Biochemist: The target is a bacterial nucleotidyltransferase domain-containing protein: MVDATVMSAIRAYLDQVREAGIHVSRAVLFGSHARGQGGPDSDIDLVVIAPEFDPRPDRELVRRLWRVRATSDSRIEPIAAGVRQWEREDGSALLELARREGVEVG

The starting nanobody, numbered sequentially, is: QVQLVESGGGLVQPRGSLRLSCAASGFINYIYSRSWYRQAPGKEREMVSTIIHYVDFENYSDSVKGRFTISRDNAKNTVYLHMNSLKPEDTAVYYCNAKLRFGTPWGQGTQVTVSS

The predicted pose of the binder on its target:
Amino acid sequence: MVDATVMSAIRAYLDQVREAGIHVSRAVLFGSHARGQGGPDSDIDLVVIAPEFDPRPDRELVRRLWRVRATSDSRIEPIAAGVRQWEREDGSALLELARREGVEVG
Amino acid sequence: QVQLVESGGGLVQPRGSLRLSCAASGFINYIYSRSWYRQAPGKEREMVSTIIHYVDFENYSDSVKGRFTISRDNAKNTVYLHMNSLKPEDTAVYYCNAKLRFGTPWGQGTQVTVSS
Repeated sequence: MVDATVMSAIRAYLDQVREAGIHVSRAVLFGSHARGQGGPDSDIDLVVIAPEFDPRPDRELVRRLWRVRATSDSRIEPIAAGVRQWEREDGSALLELARREGVEVG
Repeated sequence: QVQLVESGGGLVQPRGSLRLSCAASGFINYIYSRSWYRQAPGKEREMVSTIIHYVDFENYSDSVKGRFTISRDNAKNTVYLHMNSLKPEDTAVYYCNAKLRFGTPWGQGTQVTVSS
């Protein structure tokens, strides 16, 4: 069960990402918080899925995710993924972990 | 499995420099990113810098921006934190973390002490 304060932090972060011009379609929490094993110092591992990241995320868009993090919740570790990238199982092994074990959060 | 070993910490004078190393062993092809964190006594652990392997991107916390540089040596499977213009506030245990297919392993930490 994901802690309510973590969910609130994620929702606030995603709102700010959308305000920054990224059309987030889905987000997936994975790692210790998704397993209900996160503590107050645990990273919030979050896949942010948006069409702007297709065919692959570029440096400027990734910087934007990290800049929003700095003004919302510094525990958030964002991972950019394209919509097609997410659907095709293309890309990194970390996205495969998130697909199998993650919790959809937005 | 991937194991992470930090090294390079020590005692330095203010405005001095250090290079920390985070050596990875095991199935390194699965590493997505590496980060440096630090924790001073009585404080929460904080991110210092992250290097992302799938895109050419590095991030730094505001407190170290312009003084610290993260870099990667693929041949040695090692990520470095080059610390310049060190201040007493940089005193902490520095930890390396990796994001990979099978989890998010942490190193044991290396102590950096900047004399005041």

Structural biologist: All structures and shifts in binding here are computed predictions, with no measurement to confirm them.

Biochemist: With I52Y+F57K, in the binder's CDR2, does it become less sticky toward the target?

Structural biologist: Yes, it is predicted to be less sticky, so the start remains our reference. The changes enlarge one side chain and swap a ring for a positive charge, but neither design docks convincingly, so contacts can't explain the drop.

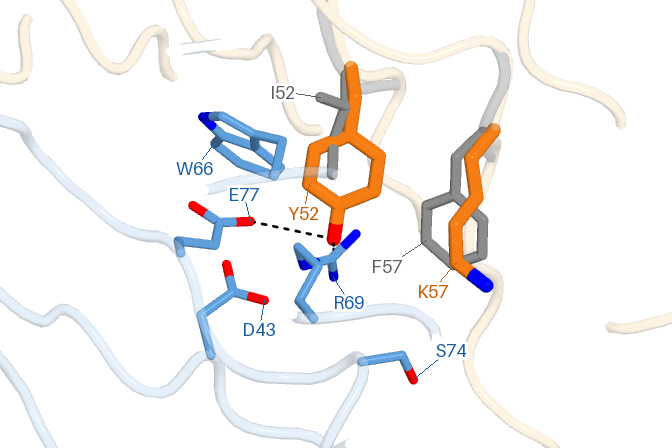
I52Y+F57K near target W66, R69 and E77, with the old binder overlaid on the new pose; old side chains are gray, new ones orange and target residues blue. Dashes in these pictures mark polar contacts in a single prediction; the text goes by what most predictions agree on, which may be fewer bonds.

Biochemist: Does L100A+R101G, in CDR3, leave the target bound more firmly?

Structural biologist: Yes, more firmly in the model, and it becomes the reference. A credible pose appears, with A100 grazing target L97 and G101 brushing a patch including F30, L94 and L97. Trimming two large side chains may let the loop approach.

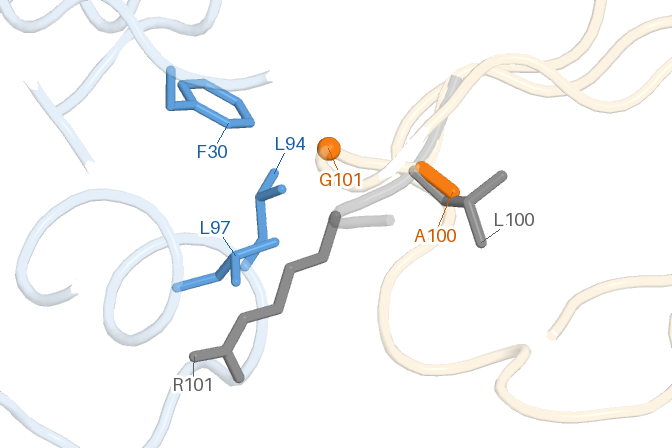
L100A+R101G near target F30, L94 and L97, with the old binder overlaid on the new pose.

Biochemist: Tell me whether Y30S+F102R, in CDR1 and CDR3, affects binding.

Structural biologist: It seems to: predicted binding improves, giving a new reference. Y30 rested against target A93 and L97, whereas S30 just grazes A93, and R102 loses F102's faint contacts. The gain may come from a shift in pose. Binder Y32 trades its hydrogen bond to target D45 for one to the P78 backbone, while binder S33 and Y37 gain hydrogen bonds to target E77 and D43.

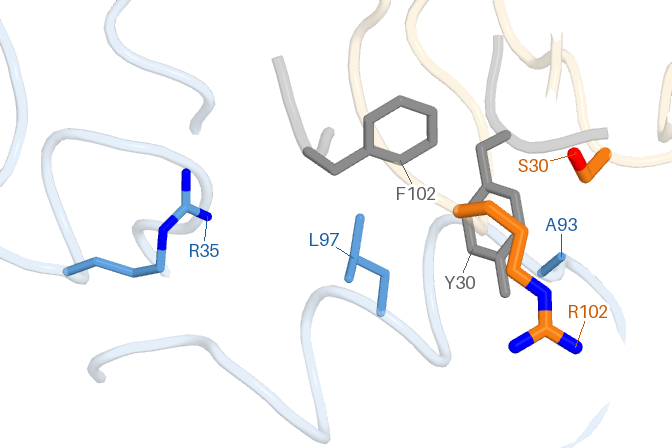
Y30S+F102R near target R35, A93 and L97.

Biochemist: Suppose I order Y32R+G101E. Does it bind better or worse than the reference?

Structural biologist: Far worse, by prediction, with no reliable pose. In CDR1, Y32 lies against target I79 and L94, while G101 skims A93, L94 and L97. Both changes bring charge to a largely hydrophobic surface, which probably suits it poorly.

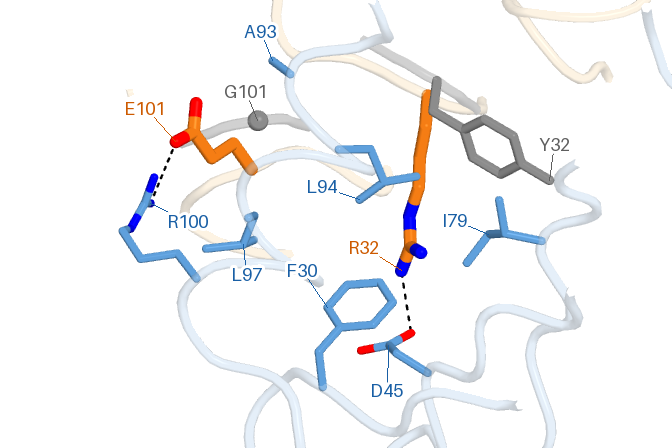
Y32R+G101E near target I79, A93, L94 and L97.

Biochemist: Does Y32F+K99M weaken the interaction?

Structural biologist: Yes, the predicted interaction weakens greatly, and the docking becomes uncertain. In CDR3, K99 forms salt bridges with target D43, D45 and E77, which neutral methionine cannot do. Phenylalanine also lacks Y32's hydrogen-bonding hydroxyl. I suspect the lost charge, but the effects aren't separated.

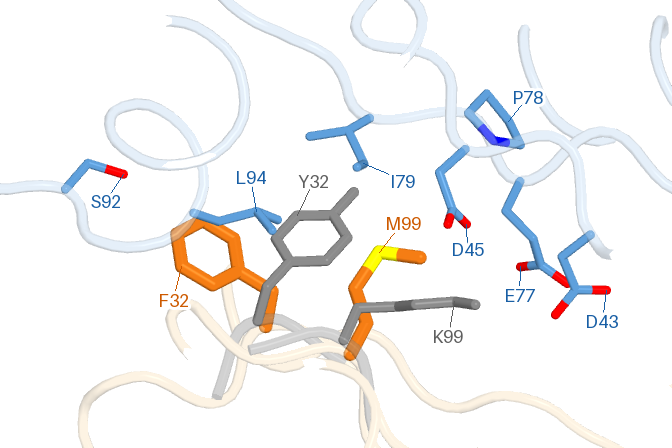
Y32F+K99M near target D43, D45, E77 and P78.

Biochemist: True or false: S33D+K99R would cost the binder some binding.

Structural biologist: True, the model loses binding. In CDR1, D33 gives up serine's hydrogen bond to target E77, plausibly through charge repulsion. R99 reaches the backbone of target E77 and P78, but keeps a salt bridge only with D45. Binder I52 also slips off target W66.

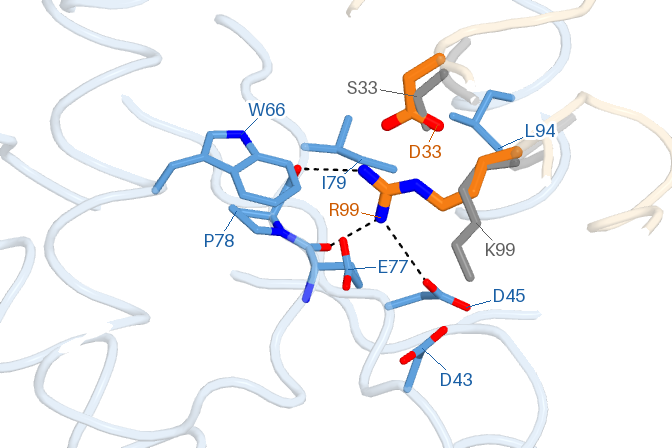
S33D+K99R near target D43, D45, E77 and P78.

Biochemist: Is the binder less sticky with F57W+K99R?

Structural biologist: Yes, much less sticky in the prediction, with no dependable pose. F57 nestles against V62, R63 and W66 on a target helix, where tryptophan may be too large. Arginine may again fit the acidic cluster less well than lysine.

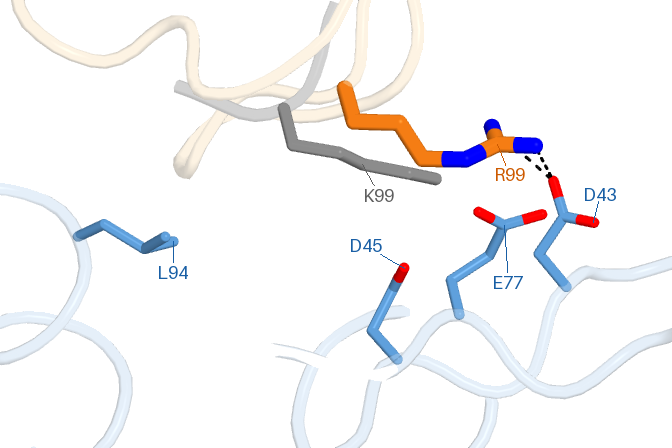
The K99R change near target D43, D45 and E77.

Biochemist: Is the target held more firmly with D56Y+G101I?

Structural biologist: No, far less firmly, the model suggests, and it finds no clear pose. Tyrosine cannot keep the salt bridge from D56, in CDR2, to target R59. Isoleucine adds bulk where G101 passes close to target L94 and L97, so space may matter there as well as polarity.

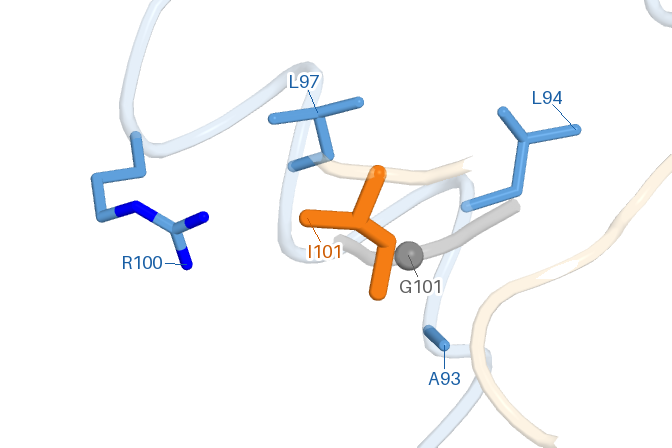
The G101I change near target A93, L94, L97 and R100.

Biochemist: Does T50Y+F57Y, both in CDR2, have any effect?

Structural biologist: It seems to: computed binding weakens sharply, leaving the pose unresolved. T50 and F57 both lean on target W66. A ring in place of threonine, or an added hydroxyl at 57, could crowd that surface.

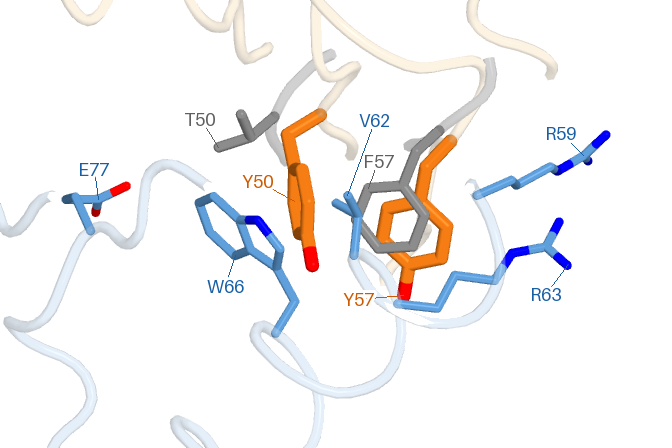
T50Y+F57Y near target V62, R63 and W66.

Biochemist: Would E58I+N59D, further along CDR2, bind better or worse?

Structural biologist: Worse; predicted binding drops. I58 loses glutamate's faint contact with target R59, while D59 stays against W66 as asparagine did. Binder Y32 and S33 also lose their hydrogen bonds, so the cost may be indirect.

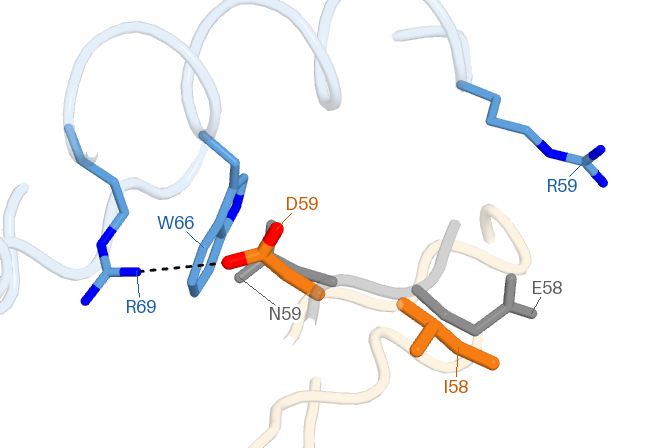
E58I+N59D near target R59, W66 and R69.

Biochemist: Does H53G+Y54M, also in CDR2, weaken the interaction?

Structural biologist: No, the modelled interaction tightens, and this becomes the reference. The contacts don't explain it. Y54 lay against target P57 and hydrogen-bonded with R56 and A80, whereas M54 makes no lasting contact, and neither does H53 or G53. Binder Y32 also loses its bond to target P78. Glycine might relax the loop, but that is conjecture.

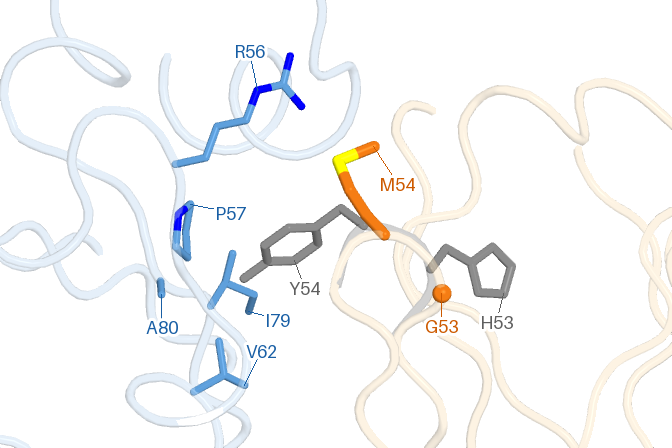
H53G+Y54M near target R56, P57 and A80.

Biochemist: True or false: S35E+I52V costs binding.

Structural biologist: True, much of the predicted binding is lost, along with any convincing pose. S35, in CDR1, sits just beside target E77, so glutamate would bring like charges together. Valine also shortens the side chain that I52 lays against target W66.

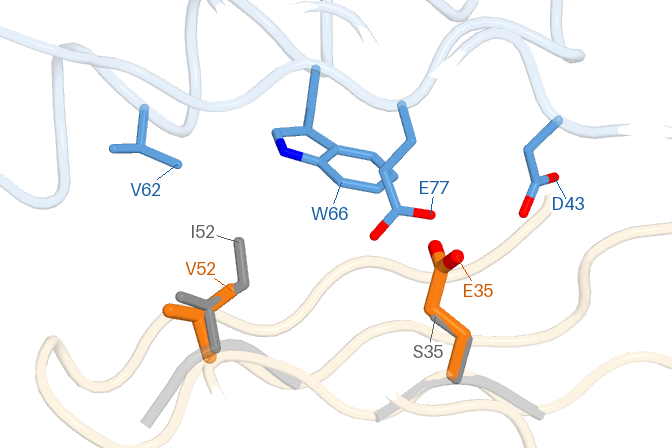
S35E+I52V overlaid on the earlier design's pose, near target D43, W66 and E77.

Biochemist: Does Y32R+T50V make it less sticky?

Structural biologist: Yes, far less sticky by computation, with no trustworthy docking. Arginine again replaces the ring lying on target I79 and L94. Valine keeps threonine's shape beside target W66 and looks milder, though its lost hydroxyl could matter.

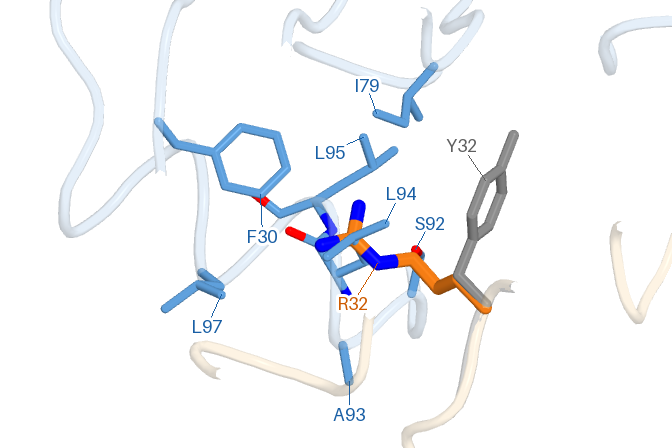
The Y32R change overlaid on the earlier design's pose, near target I79 and L94.

Biochemist: Does D56E+G103S hold the target more firmly than the reference?

Structural biologist: No, less firmly in the prediction. D56's backbone hydrogen-bonds to target R59, which E56 merely brushes despite the same charge. In CDR3, S103 loses glycine's light touch on target L97, and binder R102 ends up near target R100, possibly adding repulsion.

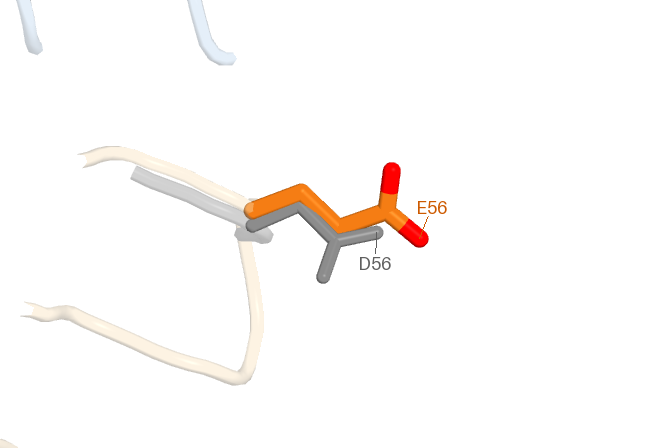
The D56E change, with no target residue close enough to be drawn.

Biochemist: Tell me whether Y32K+N59W affects binding.

Structural biologist: It seems to: predicted binding weakens greatly. Yet K32 still lies on target I79 and L94, and W59 keeps asparagine's contact with W66 while adding R69, which binder M47 loses. That hardly explains such a drop, though lysine may be a poor substitute for a flat ring.

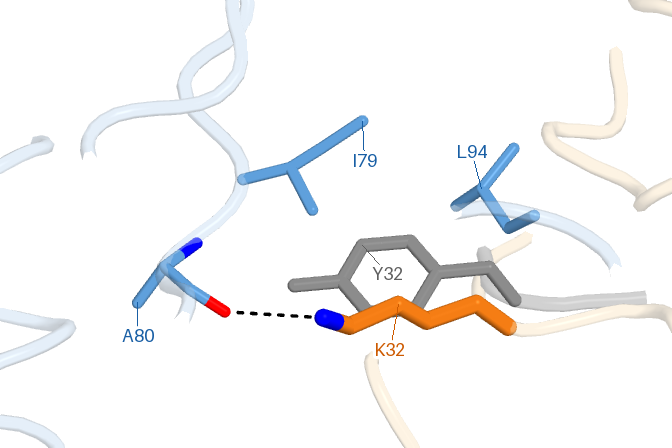
The Y32K change near target I79, A80 and L94.

Biochemist: Should I expect I52L+V55L to bind better or worse?

Structural biologist: Far worse, according to the model, which can no longer place the binder reliably. In CDR2, I52 presses on target W66, and V55 on P57 and V62. Leucine is similarly hydrophobic but branches further from the backbone, so shape probably matters at one or both sites.

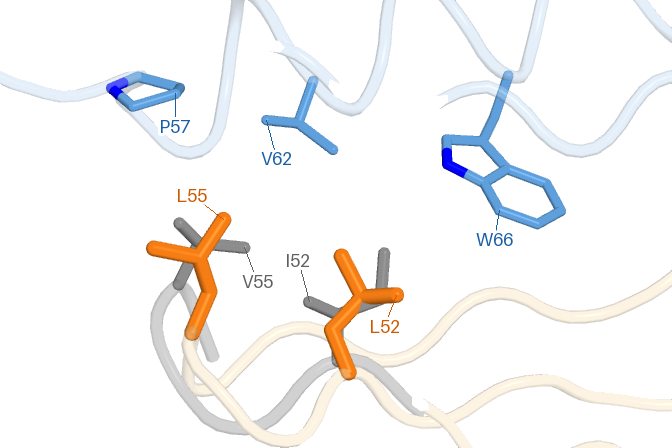
I52L+V55L near target P57, V62 and W66.

Biochemist: Does Y32W+F57L weaken the interaction?

Structural biologist: Yes, severely in the prediction, and no clear pose survives. The ring facing target I79 and L94 grows, while the one against V62, R63 and W66 disappears. Hydrophobicity alone seems insufficient.

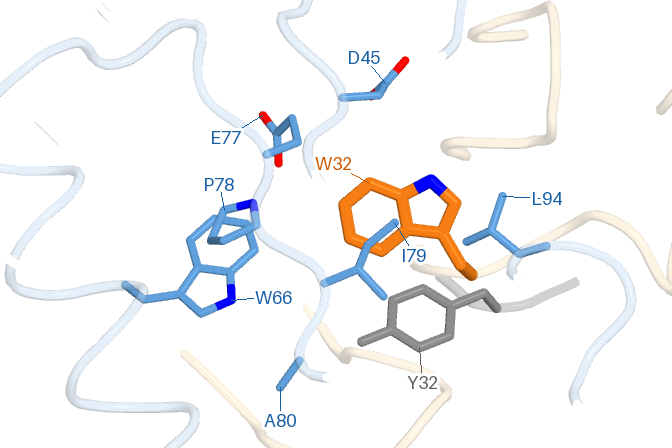
The Y32W change near target P78, I79 and L94.

Biochemist: True or false: Y32R+G101S loses binding.

Structural biologist: True, the computed loss is large and the pose uncertain. Even serine might crowd the spot where G101 skims target L94 and L97, but every variant carrying R32 fares badly, so serine can't be judged separately.

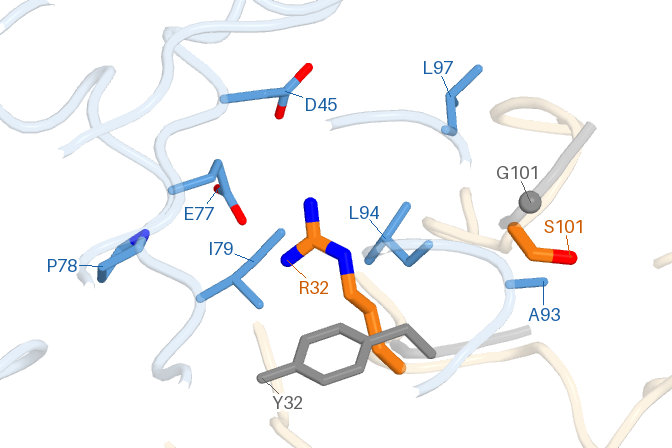
Y32R+G101S near target I79, A93, L94 and L97.

Biochemist: Is the binder less sticky with Y32V+A100I?

Structural biologist: Yes, it is expected to be much less sticky, and it lacks a credible pose. Valine may be too short to cover target I79 and L94 as Y32 does, and isoleucine restores bulk where A100 grazes L94 and L97.

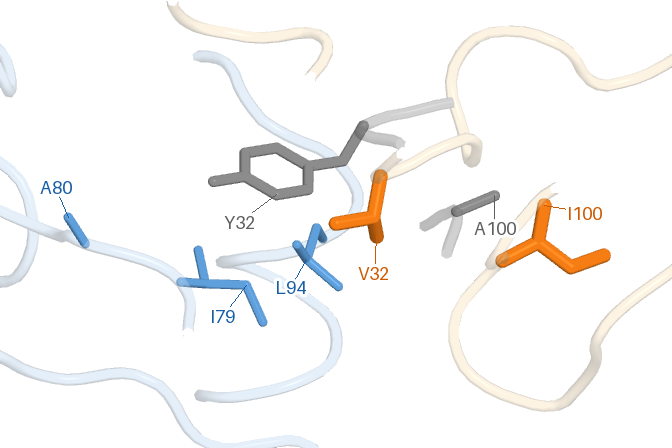
Y32V+A100I near target I79, A80 and L94.

Biochemist: Which design comes out best overall?

Structural biologist: The one combining L100A+R101G, Y30S+F102R and H53G+Y54M. It is predicted to bind far better than the start, with moderate confidence in its interface: QVQLVESGGGLVQPRGSLRLSCAASGFINSIYSRSWYRQAPGKEREMVSTIIGMVDFENYSDSVKGRFTISRDNAKNTVYLHMNSLKPEDTAVYYCNAKAGRGTPWGQGTQVTVSS

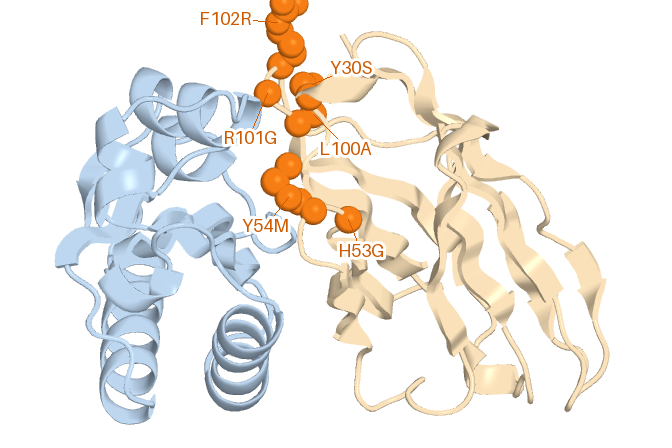
The whole final complex, with the target pale blue, the binder pale orange and side chains that differ from the start as orange spheres.

Biochemist: What does this target want from a binder?

Structural biologist: The predictions favor meeting its acidic cluster, D43, D45 and E77, with lysine at binder position 99, supported by hydrogen bonds from S33 and framework Y37. They favor tyrosine at 32 against target I79 and L94, and small residues at 100 and 101 beside L94 and L97.

Around target W66, they favor a close fit from binder T50, I52, F57, N59 and framework M47. Nearby, binder V55 covers target P57 and V62, and D56's backbone bonds to target R59.

They disfavor acidic residues facing E77, charge against the hydrophobic patch, extra bulk at 100 and 101, and even conservative swaps around W66. Because every round pairs its changes, each single-position preference remains an inference.